# Reading a nanobody interface on a clostridial spore coat protein

A proline, its ring offering a small, rigid, nonpolar surface, sits in the helical site studied here. The target is a spore coat protein from an unclassified Clostridium, possibly just one domain of it, and the binder is a nanobody. All structures and binding outcomes here come from computation, with nothing measured.

Target sequence: MSNEIAPQEAFGTHELISFKNVCLTKSVTMSPLISDQGLKAILEENINTEKRQITELKGLIEKAAACAASK

Starting nanobody: QVQLVESGGGLVQAGGSLRLSCAASGNIYDDNHVGWYRQTPGSQRELVATIQNFLSDDAGNTNYVDSVKGRFTISGDNAKNTVYLQMSSLKPEDTAVYYCNLILIDEDYAAVYYYWGQGTQVTVSS

This is the structural model for those sequences.
Amino acid sequence: MSNEIAPQEAFGTHELISFKNVCLTKSVTMSPLISDQGLKAILEENINTEKRQITELKGLIEKAAACAASK
Amino acid sequence: QVQLVESGGGLVQAGGSLRLSCAASGNIYDDNHVGWYRQTPGSQRELVATIQNFLSDDAGNTNYVDSVKGRFTISGDNAKNTVYLQMSSLKPEDTAVYYCNLILIDEDYAAVYYYWGQGTQVTVSS
Repeated sequence: MSNEIAPQEAFGTHELISFKNVCLTKSVTMSPLISDQGLKAILEENINTEKRQITELKGLIEKAAACAASK
Repeated sequence: QVQLVESGGGLVQAGGSLRLSCAASGNIYDDNHVGWYRQTPGSQRELVATIQNFLSDDAGNTNYVDSVKGRFTISGDNAKNTVYLQMSSLKPEDTAVYYCNLILIDEDYAAVYYYWGQGTQVTVSS
């Protein structure tokens, strides 16, 4: 029923997205330079996971914002 | 498949400007990251600047290493499928081979794809 995100929750979620995007950026800029295949595989797994989570978190905020804007 | 072609390198005097281009061919989608890297003989390739989702109508998220902030600008041109590195106030220490790198993150988050260009030489004379 209530899909609204409280202002503090929305701010906290935006902060989390920002931190995850910084981590993603560091991984994608480092990964092309890595020659060790084991390390590269770990970075690639992290890249995929971070991008998926960022996408999911953004989706939740957009859905909740659309609900709130209807007032 | 994706191919990257860099251009725009050359010889320039200190204080001068150059614009590097990285033209991408093939199927590029939103989960893309482009980085400009540079390398001098005997050293490892290093990041210069990066742009996220260069095909976006808005300027993508950009980041720069400290040594080029305020002098270099990375940007995208959606119509030409191209990323640019505008270099201003060039210094002899900017002399290097510049490489374009594209990363595509799989739409199902299962794989990461890497593409490198051939490199373009930038030489800054004092």

Numbering runs sequentially along each chain, without an antibody numbering scheme. Initially, the nanobody's framework meets the target's Thr29, Pro32 and Leu33, while its CDR1 and CDR2 loops reach Asn21, Leu24, Val28 and Lys51. Its CDR3 loop spans the target from Val28 to Thr55. Each round alters the nanobody and is compared with the baseline, the best design so far.

## Round 1

Problem: What follows from proline in place of Ala110 and glycine in place of Ala111, both in CDR3?

Solution: The pair is predicted to diminish binding, so the baseline stays. Both positions only graze the target's Asn48, before and after. Altered loop flexibility may be responsible, since proline restricts a backbone and glycine loosens it.

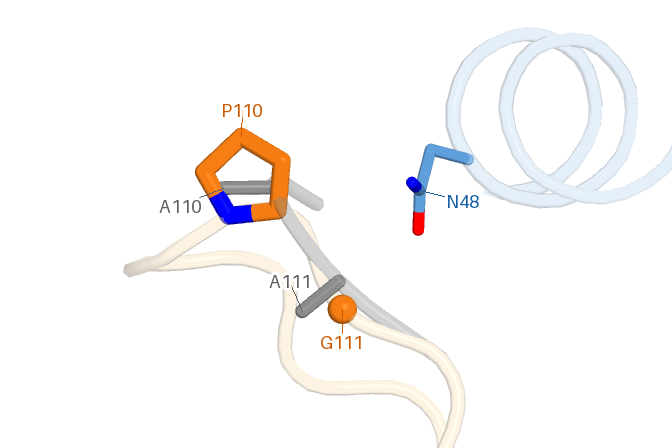
Proline in place of Ala110 and glycine in place of Ala111 near Asn48, with old side chains gray, new ones orange and target residues blue. These views use one predicted model apiece and draw its polar contacts as dashes; only those that persist from model to model count as bonds in the text.

## Round 2

Problem: How does CDR3 fare with tyrosine in place of Asn101 and leucine in place of Tyr114?

Solution: Predicted binding diminishes sharply, and both are discarded. In the baseline, Asn101 rests on the target's Pro32, while Tyr114 lies against its Ser31, Pro32, Lys40 and Glu44, hydrogen-bonding to Ser31 and Glu44. The variant cannot be placed reliably, so its contacts are unknown.

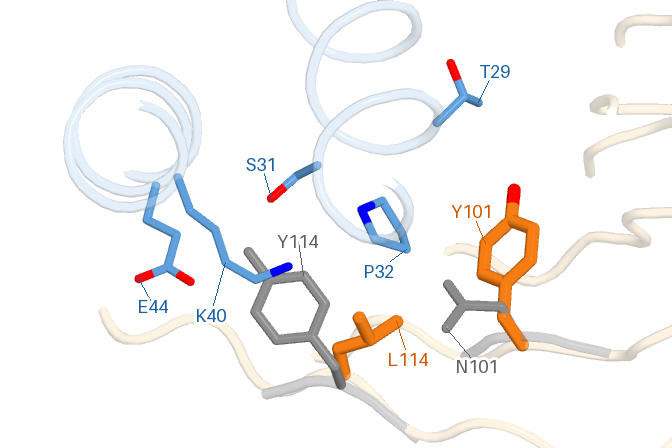
Tyrosine in place of Asn101 and leucine in place of Tyr114, overlaid on the earlier pose near target Thr29, Ser31, Pro32, Lys40 and Glu44.

## Round 3

Problem: What does leucine in place of Tyr114 do alone?

Solution: It is predicted to diminish binding and is dropped. Lacking tyrosine's ring and hydroxyl, leucine keeps only the contact with the target's Pro32. The nanobody's Gln52 also loses its hydrogen bond to target Asn21. The steeper fall in round 2 suggests that Tyr101 adds harm there.

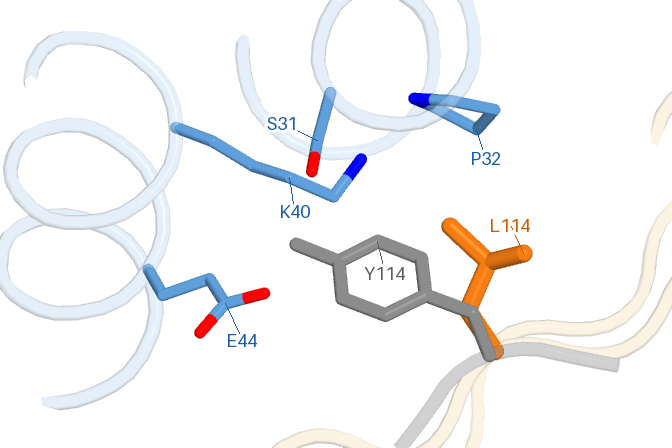
Leucine in place of Tyr114, with target Ser31, Pro32, Lys40 and Glu44.

## Round 4

Problem: What comes of serine in place of Asn101 and threonine in place of Asp106, both in CDR3?

Solution: Together they are predicted to diminish binding greatly, and neither is kept. Serine loses the target's Pro32, while position 106 has no lasting contact either way. The nanobody gains hydrogen bonds to target Thr25, but its Ile103 leaves Pro32 and its Val112 leaves Glu44 and Ile47. The loop seems to shift, though either replacement could be the cause.

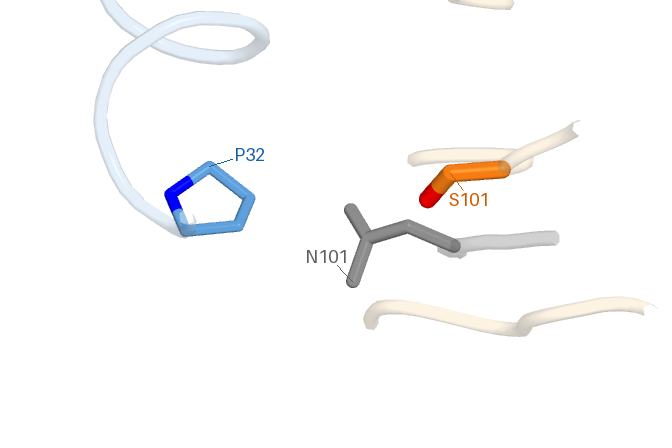
Serine in place of Asn101, with target Pro32.

## Round 5

Problem: What is the effect of phenylalanine in place of His33 in CDR1?

Solution: This replacement is predicted to boost binding and enters the baseline. Histidine touches the target's Leu24 and Val28; phenylalanine keeps both and adds Thr25. A less polar ring plausibly suits this largely hydrophobic patch.

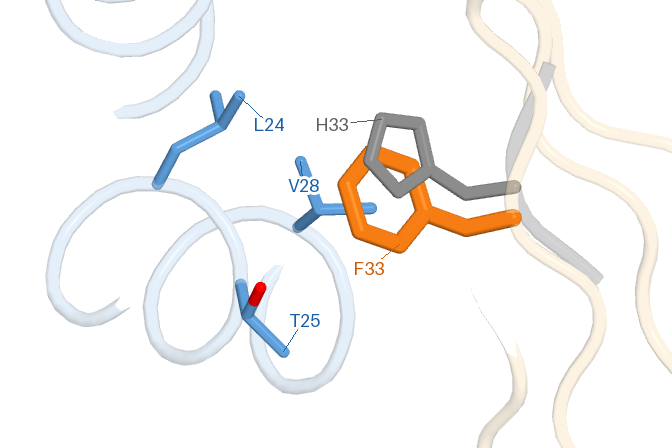
Phenylalanine in place of His33, with target Leu24, Thr25 and Val28.

## Round 6

Problem: How do phenylalanine in place of Tyr109 and aspartate in place of Tyr114 affect CDR3?

Solution: They are predicted to diminish binding severely and are set aside. Baseline Tyr109 lies along the target's Asn48, Lys51 and Arg52 and hydrogen-bonds to Thr55. Both hydroxyls go, and aspartate could repel the target's Glu44, but no dependable pose emerges to test that idea.

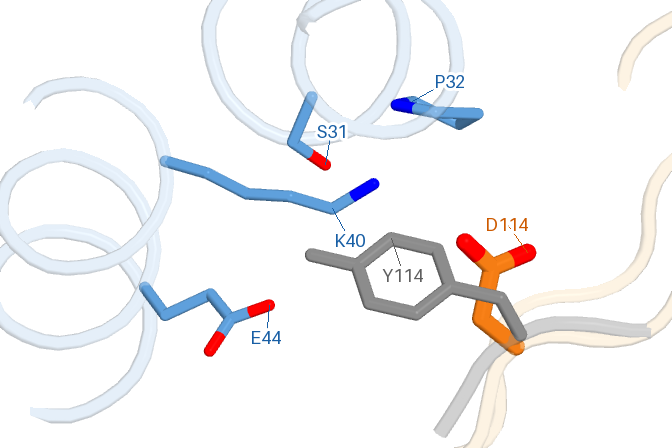
Aspartate in place of Tyr114, overlaid on the earlier pose near target Ser31, Pro32, Lys40 and Glu44.

## Round 7

Problem: What happens with glutamine in place of Asp31 in CDR1?

Solution: Binding is predicted to diminish, so aspartate stays. Its salt bridge with the target's Lys51 becomes a neutral hydrogen bond, suggesting that the charge matters. In CDR3, Tyr109 also loses packing as Glu107 engages target Lys51 and Thr55.

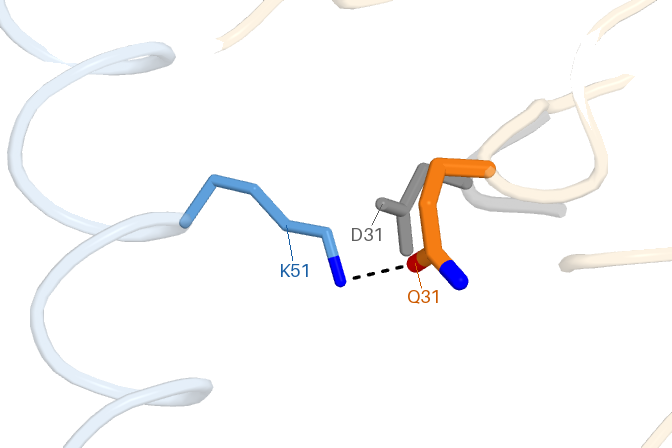
Glutamine in place of Asp31, with target Lys51.

## Round 8

Problem: What results from alanine in place of Phe33 in CDR1 and threonine in place of Tyr114 in CDR3?

Solution: The combination is predicted to diminish binding markedly and is dropped. Alanine merely brushes the target's Val28, and threonine its Glu44. The nanobody's Phe54 picks up target Leu24 and Val28, apparently too little to offset losing two rings, whose separate costs are unresolved here.

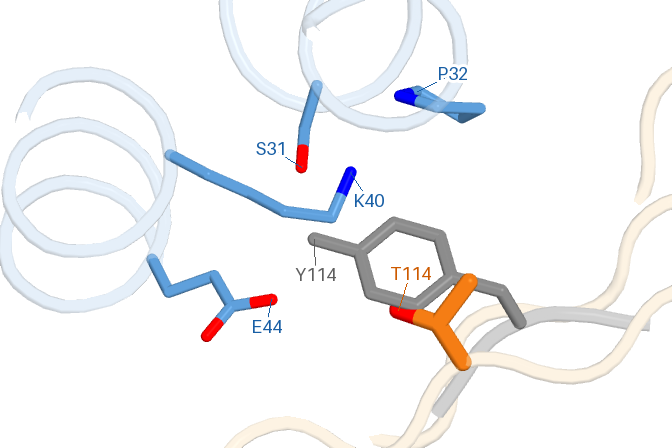
Threonine in place of Tyr114, with target Ser31, Pro32, Lys40 and Glu44.

## Round 9

Problem: What about tyrosine in place of Phe33 in CDR1, with leucine in place of Ile105 in CDR3?

Solution: Predicted binding is essentially unchanged, and the baseline stands. Tyrosine keeps the target's Thr25 and Val28 but loses Leu24. Leucine retains target Ile47 and Lys51 and adds Val28. These conservative replacements may each be neutral, or may cancel.

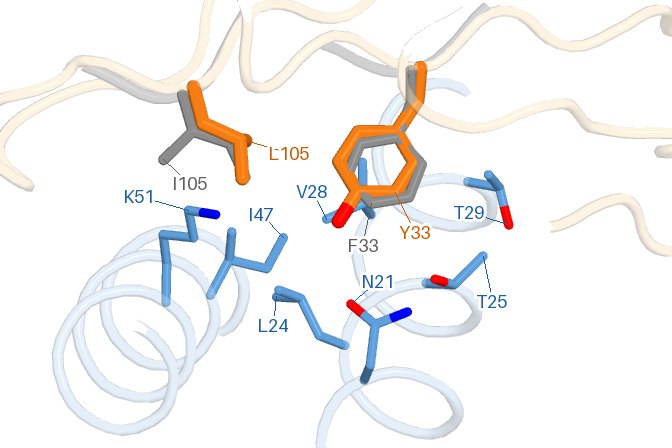
Tyrosine in place of Phe33 and leucine in place of Ile105, with target Leu24, Thr25, Val28, Ile47 and Lys51.

## Round 10

Problem: What does aspartate in place of Tyr109 do in CDR3?

Solution: It is predicted to leave binding about level and is not adopted. Aspartate makes none of tyrosine's contacts. However, the nanobody's Glu107 takes up target Lys51 and Thr55, and its Ala110 backbone hydrogen-bonds to target Asn48, which probably compensates.

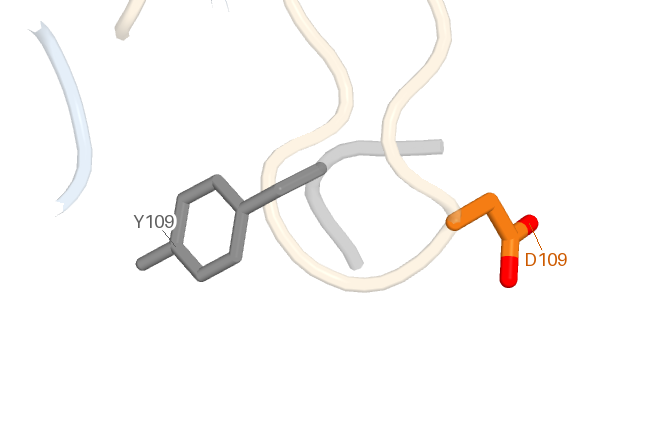
Aspartate in place of Tyr109, with the old binder overlaid on the new pose and no target residue near enough to draw.

## Round 11

Problem: How does CDR1 respond to leucine in place of Phe33?

Solution: Predicted binding diminishes steeply, so phenylalanine remains. Leucine touches the target's Thr25, Val28 and Thr29 but misses Leu24, and the nanobody's Gln52 and Tyr109 lose contacts too. Tyrosine also misses Leu24 in round 9 without an overall penalty, so the flat aromatic shape is likelier to be what matters.

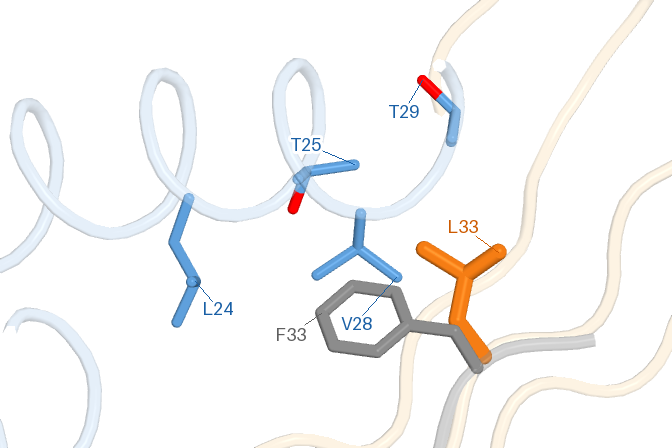
Leucine in place of Phe33, with target Leu24, Thr25, Val28 and Thr29.

## Round 12

Problem: What follows from proline in place of Ala111 in CDR3?

Solution: Proline is predicted to diminish binding and is discarded. The faint contact with the target's Asn48 disappears, and the nanobody's Tyr109 loses its hold on target Asn48, Lys51 and Thr55. Proline's constrained backbone may distort the loop.

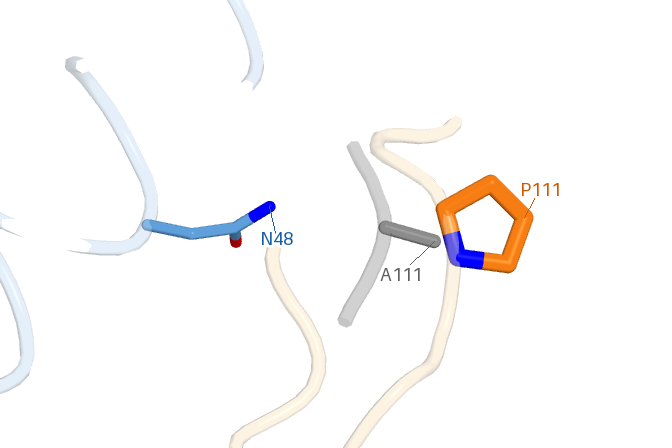
Proline in place of Ala111, with target Asn48.

## Round 13

Problem: What is the effect of alanine in place of Val112 in CDR3?

Solution: This is predicted to diminish binding strongly, so valine stays. Valine nestles against the target's Glu44 and Ile47, whereas alanine holds neither, and the nanobody's Tyr114 loses target Lys40. The branched side chain probably fills space and steadies its neighbor.

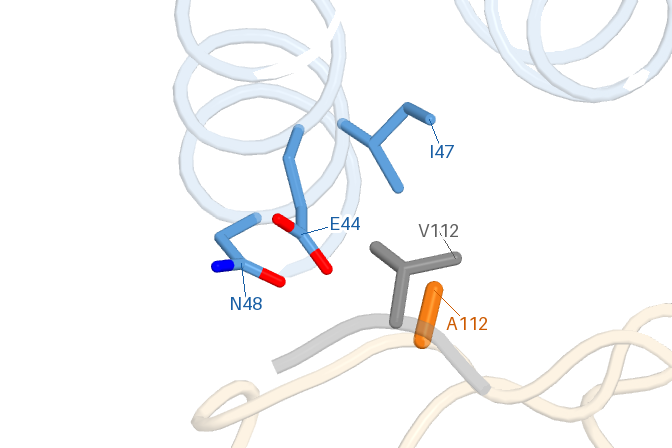
Alanine in place of Val112, with target Glu44, Ile47 and Asn48.

## Round 14

Problem: How does isoleucine in place of Ala111 fare in CDR3?

Solution: Little change in binding is predicted, and the baseline holds. Like alanine, isoleucine only skims the target's Asn48. The nanobody's Tyr109 gives up packing while Glu107 engages target Lys51 and Thr55, apparently an even trade.

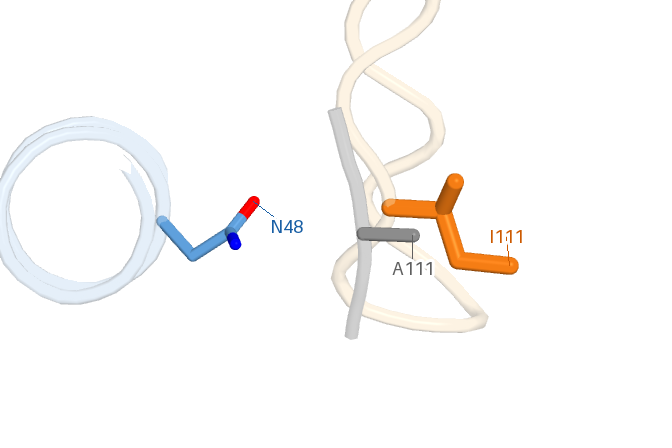
Isoleucine in place of Ala111, with target Asn48.

## Round 15

Problem: What does histidine in place of Ala111 do in the same loop?

Solution: Binding is predicted to hold steady, so alanine remains. Histidine also just grazes the target's Asn48. This position seems to tolerate varied side chains, provided the backbone keeps its usual flexibility.

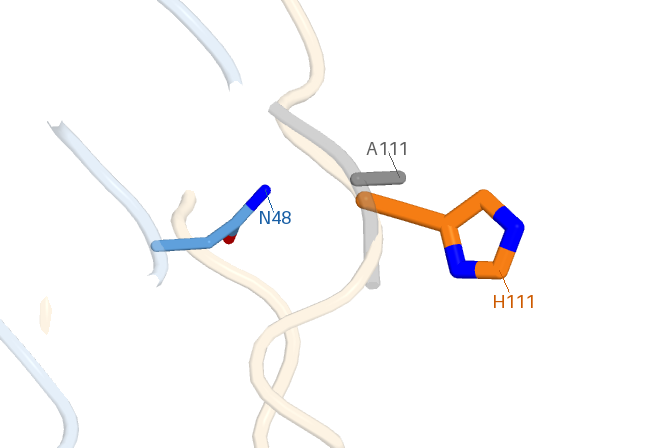
Histidine in place of Ala111, with target Asn48.

## Round 16

Problem: What comes of tryptophan in place of Phe33 in CDR1?

Solution: Predicted binding stays much the same, and phenylalanine is retained. Tryptophan covers the target's Leu24, Thr25 and Val28, adds Thr29 and hydrogen-bonds to Thr25. The patch evidently accepts a larger ring, but the extra contacts bring no clear gain.

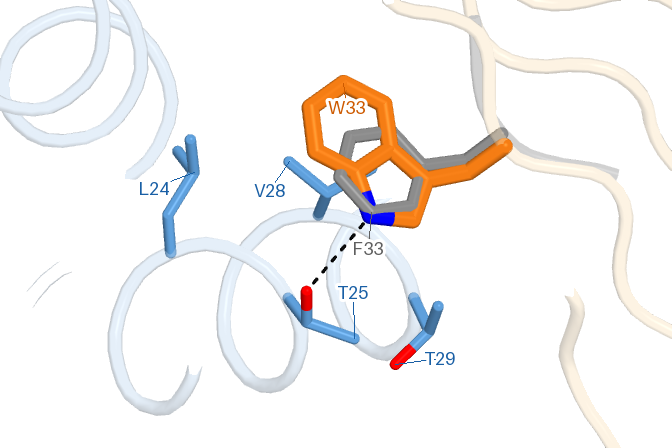
Tryptophan in place of Phe33, with target Leu24, Thr25, Val28 and Thr29.

## Round 17

Problem: How does CDR3 fare with threonine in place of Ile103 and isoleucine in place of Tyr109?

Solution: The pair is predicted to boost binding, and both join the baseline. Threonine keeps the target's Val28 but loses Pro32. Isoleucine makes no lasting contact, while the nanobody's Glu107 takes over target Lys51 and Thr55. That handover also occurs in round 10 without a gain, so the contacts do not explain the improvement, and neither replacement can be credited alone.

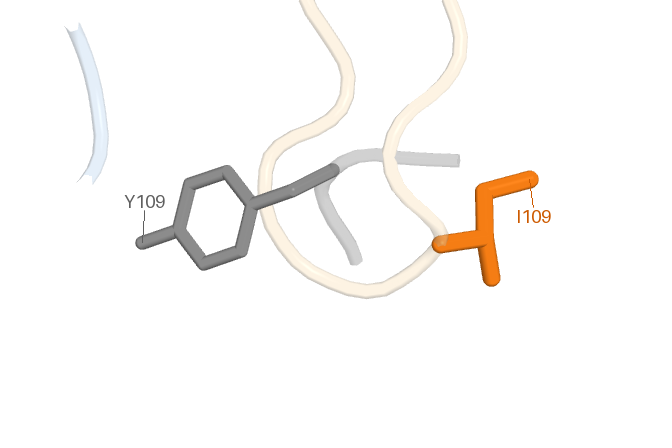
Isoleucine in place of Tyr109, with the old binder overlaid on the new pose and no target residue near enough to draw.

## Round 18

Problem: What happens with asparagine in place of Glu107 in CDR3?

Solution: Binding is predicted to remain comparable, so glutamate stays. Asparagine gives up the target's Thr55 but still touches Lys51, adds Arg52, and hydrogen-bonds to Asn48 and the backbones of Asn48 and Arg52. One polar arrangement seems to substitute for another.

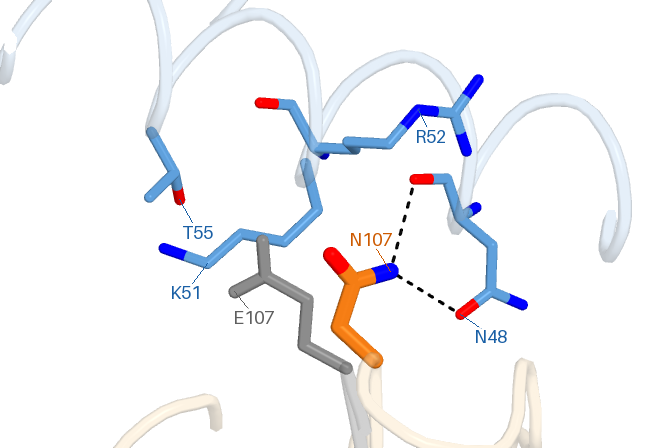
Asparagine in place of Glu107, with target Asn48, Lys51, Arg52 and Thr55.

## What this target wants

The best design is that of round 17, with phenylalanine in place of His33, threonine in place of Ile103 and isoleucine in place of Tyr109. It is predicted to bind better than the start, with moderate confidence in its modelled interface.

Final nanobody: QVQLVESGGGLVQAGGSLRLSCAASGNIYDDNFVGWYRQTPGSQRELVATIQNFLSDDAGNTNYVDSVKGRFTISGDNAKNTVYLQMSSLKPEDTAVYYCNLTLIDEDIAAVYYYWGQGTQVTVSS

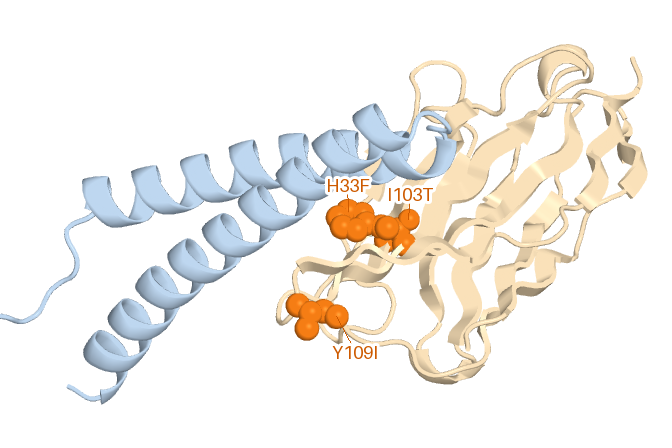
The final complex, with the target pale blue, the binder pale orange and side chains that differ from the start as orange spheres.

The predictions favor an aromatic ring at nanobody position 33, over the target's Leu24, Thr25 and Val28; phenylalanine suffices. They favor Tyr114 for packing around the target's Pro32 and hydrogen-bonding to its Ser31 and Glu44, a branched Val112 against target Glu44, and an acidic Asp31 opposite target Lys51.

The nanobody's Asn101 seems worth keeping, though it is only ever replaced in pairs. Its framework residues Tyr37, Arg45, Leu47 and Trp116 meet the target around Thr29, Pro32 and Leu33 but are untested. Nanobody positions 109 and 111 allow more freedom, 107 accepts either polar residue tried, and Thr103 with Ile109 is favored as a pair.

The predictions argue against a nonaromatic residue at nanobody position 33, removing Tyr114, shrinking Val112, neutralizing Asp31 or putting proline at 111.